A minibinder for an Acinetobacter GGDEF domain

The only phenylalanine in the target sequence closed the GGDEF motif that gives this Acinetobacter GGDEF domain-containing protein its name. It lay on a strand, in a site made of strands and flanking helices. Every structure and binding effect described here was predicted by computation, and none was measured.

The target sequence was: LKGDQMIQETVQIIKRTVRSNDLVSRLGGDEFGILNIETNLENTQKLANRISESLKQAGINAAIGVAARQPGTDLQQTVVEADKQMYRHKRQIKDMSQ

The starting 69-residue minibinder was: MKTVKEVREAIIKKLEELEKEYGSKSPADKIAVILIRLLDGPWLLVIKVYEEDGKPEIVGYFRRIDEEE

Predicted complex (target, then binder):
Amino acid sequence: LKGDQMIQETVQIIKRTVRSNDLVSRLGGDEFGILNIETNLENTQKLANRISESLKQAGINAAIGVAARQPGTDLQQTVVEADKQMYRHKRQIKDMSQ
Amino acid sequence: MKTVKEVREAIIKKLEELEKEYGSKSPADKIAVILIRLLDGPWLLVIKVYEEDGKPEIVGYFRRIDEEE
Repeated sequence: LKGDQMIQETVQIIKRTVRSNDLVSRLGGDEFGILNIETNLENTQKLANRISESLKQAGINAAIGVAARQPGTDLQQTVVEADKQMYRHKRQIKDMSQ
Repeated sequence: MKTVKEVREAIIKKLEELEKEYGSKSPADKIAVILIRLLDGPWLLVIKVYEEDGKPEIVGYFRRIDEEE
């Protein structure tokens, strides 16, 4: 119940932050939301920063990672790099809350 | 329920399917990934950023993860 409300709030905050109304939120099971984001690579980090700040203002504790695919590389490498950045952010949040 | 690893694999498979559909045009240009972990639960938001010429579009999913990583 609390998790579902938090997910719904997160979706609404992201939708307001990213200008896209294509984010679709589904509840139940393990699948939630489809988010369409209009962006380019220069602005992707700025977008992530805005999302992070908006979630923080709403009291939603989140770690965020961002990576852009380099031409000719495997998409898996992009996802792994974003995951590494998200993990670093998670540790930073822990360190600050001590 | 899916792990972070399984979610990554599903995203990669979907984007590879789009790459085949669009040939050499689409995935080589501008794809960015934003992952968002909600620390008060097992939720991961995955955002795929996919670019230009009007196709394909950006797609995002929330996924539940089973374990810490």

The binder had a helix and three strands. Its first strand formed backbone hydrogen bonds along target N61 to R69, while its third lay near the motif phenylalanine, F32. A script chose the swaps, all in the binder, and each round was compared with the template, the best design so far.

Round 1 swapped Y to V at position 22 and L to F at position 35, and predicted binding was stronger. Helix position 22 had no steady target contact either way. On the first strand, the ring at 35 kept the leucine's backbone bond to target G65 and its contacts with A82 and D83, while adding V79 and M86. It probably covered this helical face more fully, though neither swap was tested alone. Both entered the template.

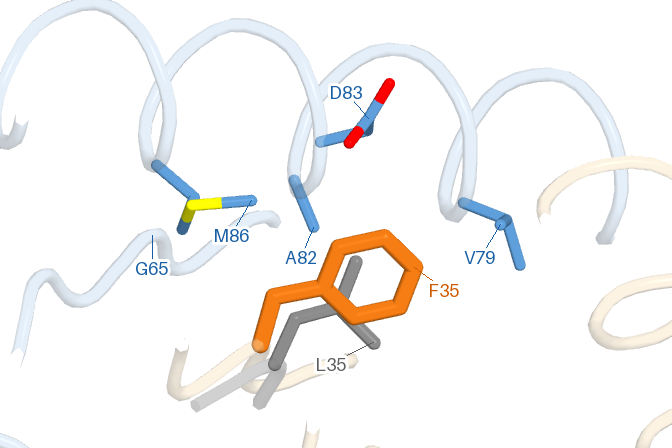
The L to F swap at binder position 35 (old side chain gray, new orange), with target G65, V79, A82, D83 and M86 in blue. Each close-up shows one of several predicted models, with close polar atoms joined by dashes; a bond that most other predictions lack is treated as absent in the text.

Round 2 tried L to P at position 39 and P to K at position 56. Predicted affinity was far lower, and no reliable pose emerged. Binder L39, in a loop, had hydrogen-bonded to the backbone of target N61 and nestled against A62, A63, K90 and I93. Proline has no amide hydrogen and might have disrupted that fit. Binder P56 had touched target T39.

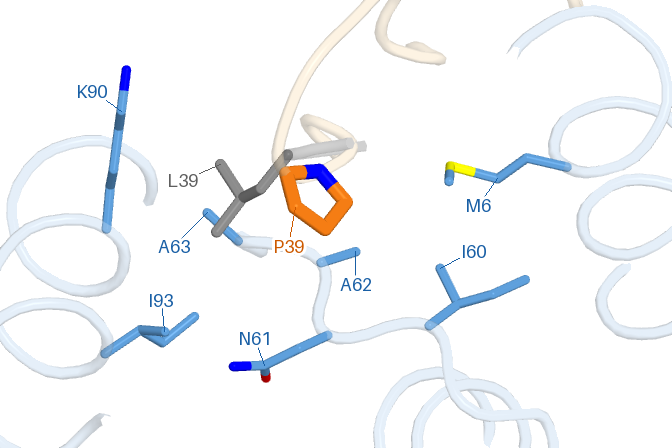
The L to P swap at binder position 39, with target N61, A62, A63, K90 and I93.

In round 3, E to F at position 19 and E to K at position 51 were heavily disfavored by the calculation, leaving the binder's placement uncertain. Binder E19, on the helix, had formed a salt bridge with target R69, which phenylalanine could not replace. Binder E51 had only grazed target L41, making the lost bridge the more visible suspect.

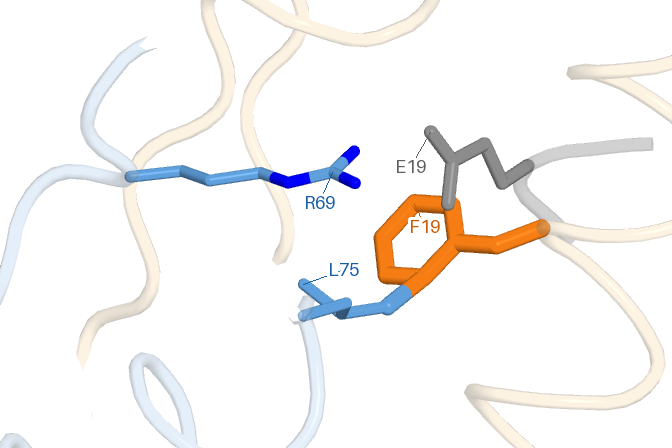
The E to F swap at binder position 19, with target R69 and L75.

Round 4 combined K to Y at position 14 with F to V at position 62. The design underperformed in silico and lacked a dependable pose. Binder K14 had paired with the charge of target E31, and binder F62 had rested against target I7, T10, V11 and F32. Losing either the charge or the ring's reach could have mattered.

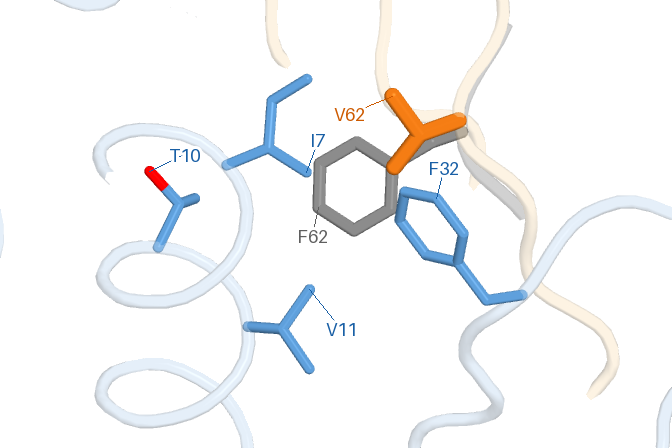
The F to V swap at binder position 62, with target I7, T10, V11 and F32.

With I to F at position 34 and F to M at position 62, round 5 gave much weaker predicted binding. The complex could not be modelled with confidence. Binder I34 had fitted among target T44, L47, A48 and V66, where a ring may have been too bulky, and position 62 again gave up its aromatic surface.

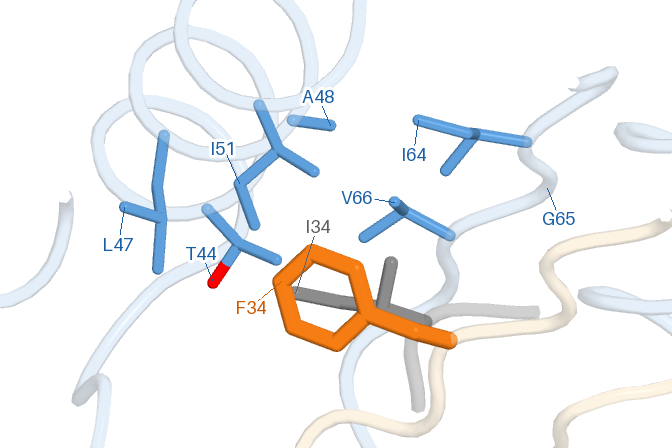
The I to F swap at binder position 34, with target T44, L47, A48 and V66.

Round 6 changed L to W at position 38 and R to K at position 63, and predicted affinity fell sharply. No trustworthy pose remained. Tryptophan might have crowded target M6, which binder L38 had touched. Lysine kept the charge of binder R63, but perhaps not the geometry of its salt bridge to target D30.

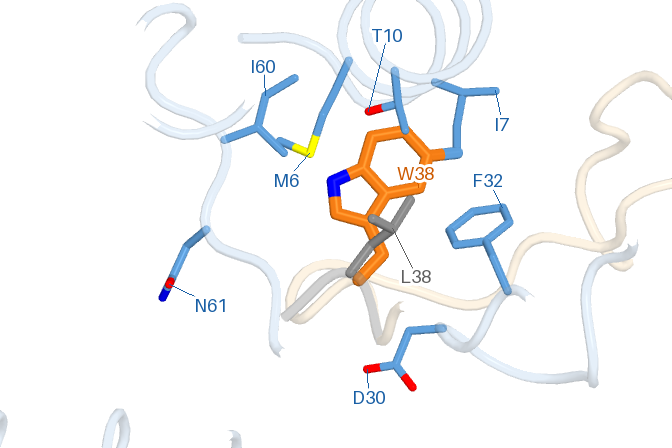
The L to W swap at binder position 38, with target M6, I7, T10 and D30.

Round 7, I to K at position 34 and F to L at position 35, underperformed badly in silico, with no credible placement. Leucine at 35 had supported a pose in the starting design, so suspicion fell mainly on lysine. It would have brought a charge into the largely nonpolar space around target L47 and V66.

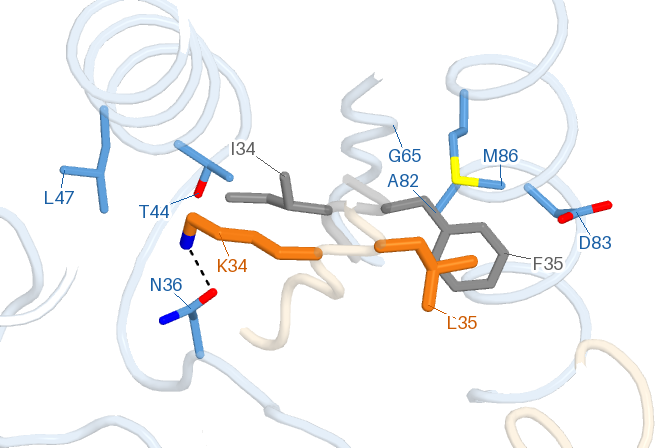
The swaps I to K at binder position 34 and F to L at 35, with target T44, L47, G65, A82, D83 and M86.

In round 8, I to L at position 31 and E to D at position 68 weakened predicted binding and left the pose unresolved. Both sat in loops. Binder I31 had met target R69 through side chain and backbone, and binder E68 had formed a salt bridge with target K90. These conservative swaps may have altered shape or reach too much.

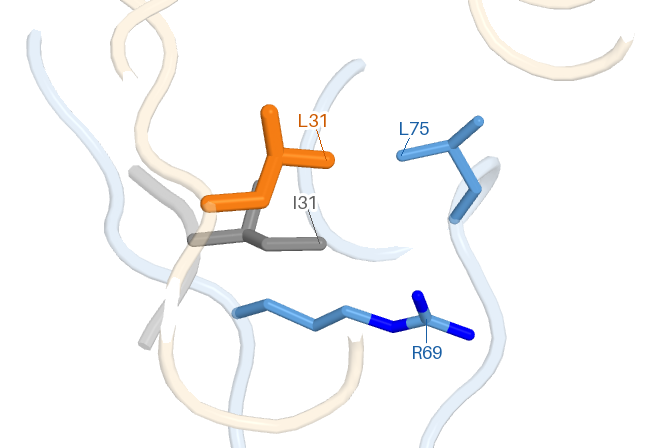
The I to L swap at binder position 31, with target R69 and L75.

Round 9 introduced L to R at position 38 and L to F at position 39. The calculation strongly disfavored the pair and settled on no convincing pose. Arginine brought charge to a nonpolar contact with target M6, while phenylalanine may have fitted poorly between target A62, A63 and I93.

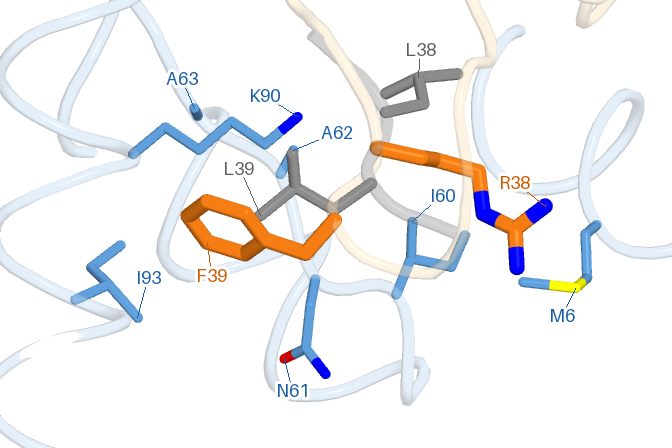
The swaps L to R at binder position 38 and L to F at 39, with target M6, N61, A62, A63, K90 and I93.

Round 10 made V to L at position 33 and I to M at position 58, and the design outperformed the template in silico. Position 33 kept its backbone bond to target A67 and its contact with T78, exchanging A82 for L75 and V79. On the third strand, methionine retained contact with target I37 and added both packing and a backbone bond to target I34. Longer nonpolar side chains plausibly suited both places, and the pair was carried forward.

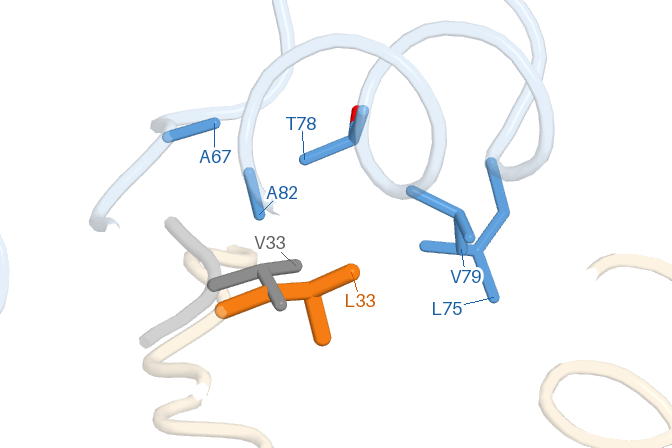
The V to L swap at binder position 33, with target A67, L75, T78, V79 and A82.

After F to M at position 35 and I to L at position 36 in round 11, predicted affinity was much lower. The pose became unreliable. Methionine lacked the broad ring that had covered target V79, A82, D83 and M86. Leucine moved the branch point of a side chain that had lain against target L55 and I64. Either could have loosened the first strand.

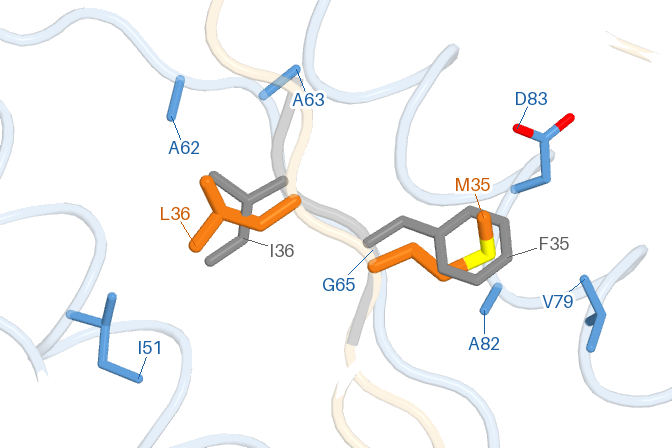
The swaps F to M at binder position 35 and I to L at 36, with target I51, A63, G65, V79, A82 and D83.

Round 12 paired E to Q at position 51 with F to M at position 62, and predicted binding was weaker. Position 51 left target L41 and merely brushed E42. Methionine at 62 still met target I7 and T10 but lost packing with V11, D30 and F32, and its backbone bond moved from D30 to F32. The ring appeared to fill this patch better, consistent with the earlier swaps there.

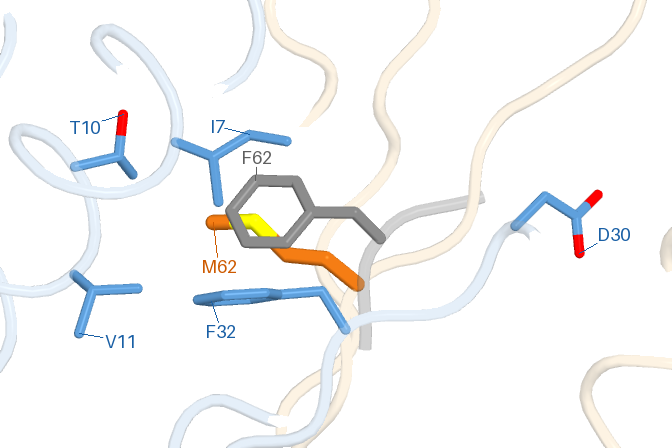
The F to M swap at binder position 62, with target I7, T10, V11, D30 and F32.

Round 13 tested R to W at position 37 and G to P at position 60. Predicted binding was far weaker, without a believable pose. Binder R37 had bonded to the backbone of target A63 and lain against M86, where tryptophan might have been cramped. Binder G60 had a backbone bond to target F32, and proline would probably have disturbed that strand pairing.

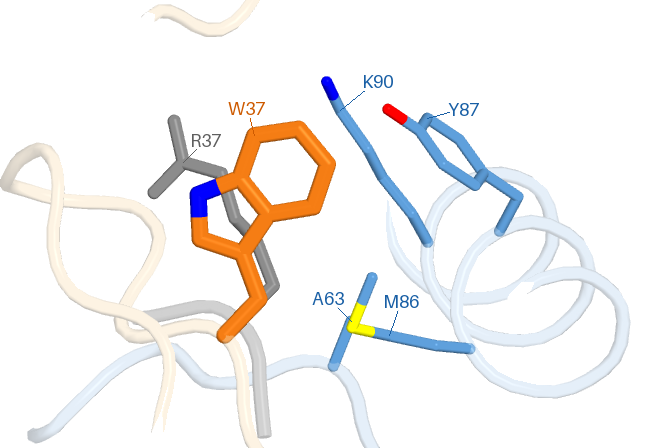
The R to W swap at binder position 37, with target A63, M86, Y87 and K90.

The calculation weighed round 14, I to L at position 11 and Y to F at position 61, and disfavored it. Helix position 11 lost a faint contact with target V79. Binder Y61 had leaned on target E31, whereas phenylalanine only skimmed E31 and F32. The hydroxyl may have suited that acidic neighbor, although no hydrogen bond from it was evident.

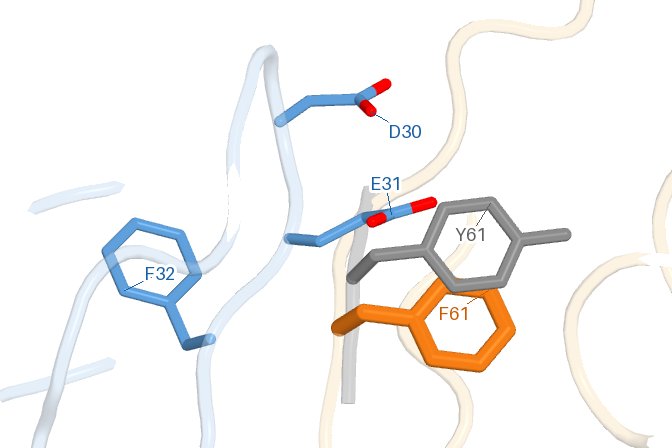
The Y to F swap at binder position 61, with target D30, E31 and F32.

In round 15, L to I at position 33 and M to I at position 58 lowered predicted affinity greatly. The pose shifted: position 33 traded target L75 for A82, and position 58 slid from target I34 toward N36 and T39. Isoleucine at 58 had served in earlier templates, which hinted that position 33 contributed. Like valine, isoleucine branches near the backbone, and neither reached target L75.

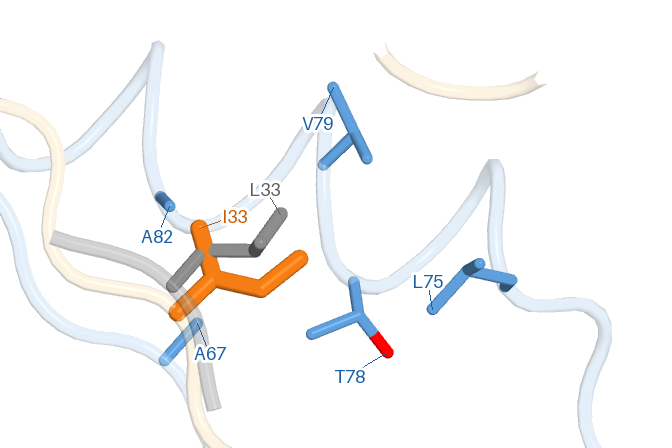
The L to I swap at binder position 33, with target A67, L75, T78, V79 and A82.

Round 16 brought R to L at position 37 and L to F at position 45, and underperformed by a wide margin in silico. Leucine at 37 kept the contacts with target A63 and M86 and removed a positive charge near K90, which might have been expected to help. However, position 45 on the second strand moved from target F32 to I14, and binder R8 lost target V79 and V80. The ring may have unsettled the fit, but the cause was not isolated.

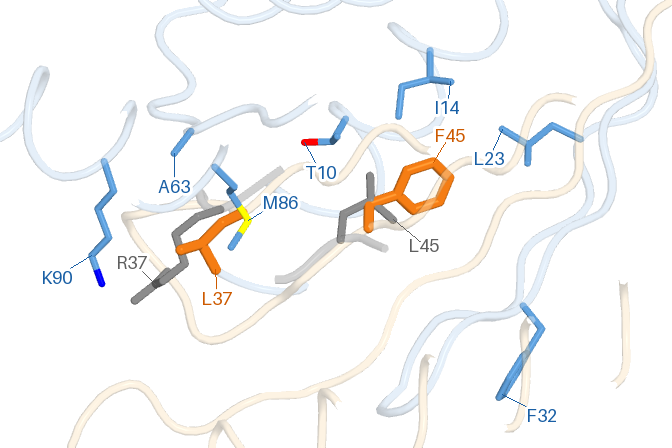
The swaps R to L at binder position 37 and L to F at 45, with target I14, F32, A63, M86 and K90.

Round 17 swapped K to L at position 2 and V to E at position 59, giving lower predicted affinity. Position 2 made no lasting target contact. Binder V59 had lightly touched target F32 and G33, while glutamate lay against target I34, a nonpolar neighbor that probably suited its charge poorly. Binder P56 also lost a backbone bond to target I37.

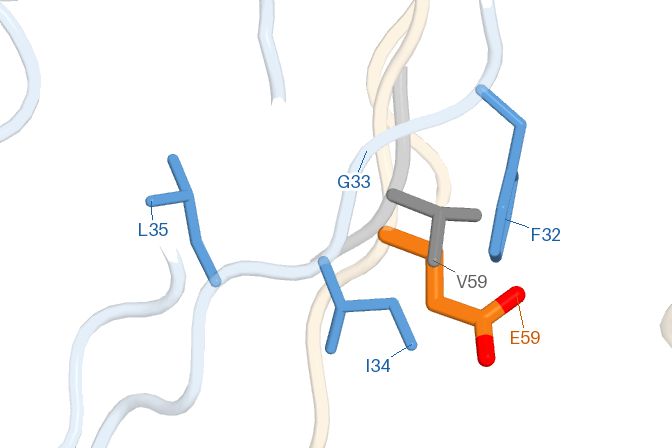
The V to E swap at binder position 59, with target F32, G33, I34 and L35.

Round 18, A to S at position 28 and E to Q at position 69, was favored by the calculation. Neither new loop residue touched the target steadily, and position 28 lost a hydrogen bond to target R69. Elsewhere, binder P56 gained a backbone bond to target N36, and binder R8 gained contact with target Q76 but lost its salt bridge to D83. These contacts did not clearly explain the gain. Both swaps were kept.

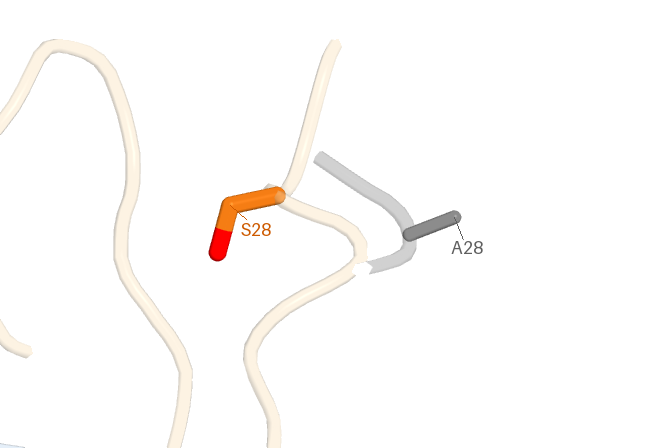
The A to S swap at binder position 28, with the old binder laid onto the new pose and no target residue near enough to draw.

This design was the best overall, with a confidently modelled interface and far stronger predicted binding than the start. It carried V22, S28, L33, F35, M58 and Q69.

Its sequence was: MKTVKEVREAIIKKLEELEKEVGSKSPSDKIALIFIRLLDGPWLLVIKVYEEDGKPEMVGYFRRIDEEQ

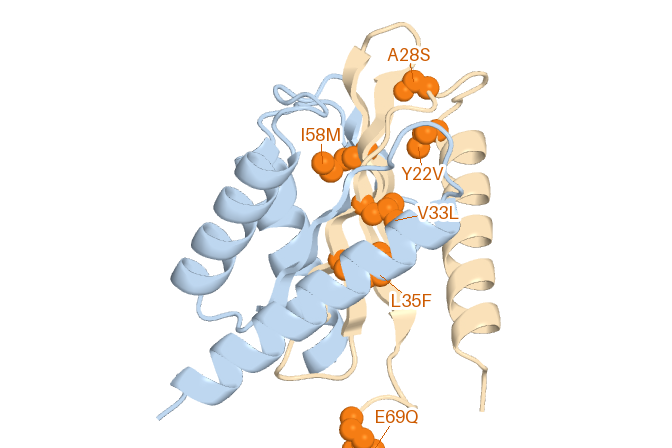
The whole final complex, with the target pale blue, the binder pale orange and side chains changed from the start as orange spheres.

The predictions favored a binder that paired backbones along two stretches of the target, N61 to R69 and D30 to I37, with closely fitted nonpolar side chains alongside. Since swaps came in pairs, individual preferences remained inferences. Binder position 33 did best with leucine against target T78 and V79, and position 35 with phenylalanine across target V79, A82, D83 and M86. Isoleucine suited binder positions 31, 34 and 36, and leucine suited 38, 39 and 45. On the third strand, the calculation preferred methionine at 58 against target V18 and I34, glycine at 60, tyrosine at 61 beside target E31, and phenylalanine at 62 against target I7, T10 and V11. Binder K14 kept a salt bridge to target E31, and designs retaining binder R37 fared better despite nearby target K90.

The disfavored designs suggested avoiding proline at backbone-bonded positions 39 and 60, charge at 34, 38 and 59, aromatic bulk at 34, 37, 38, 39 and 45, and loss of the rings at 35 and 62.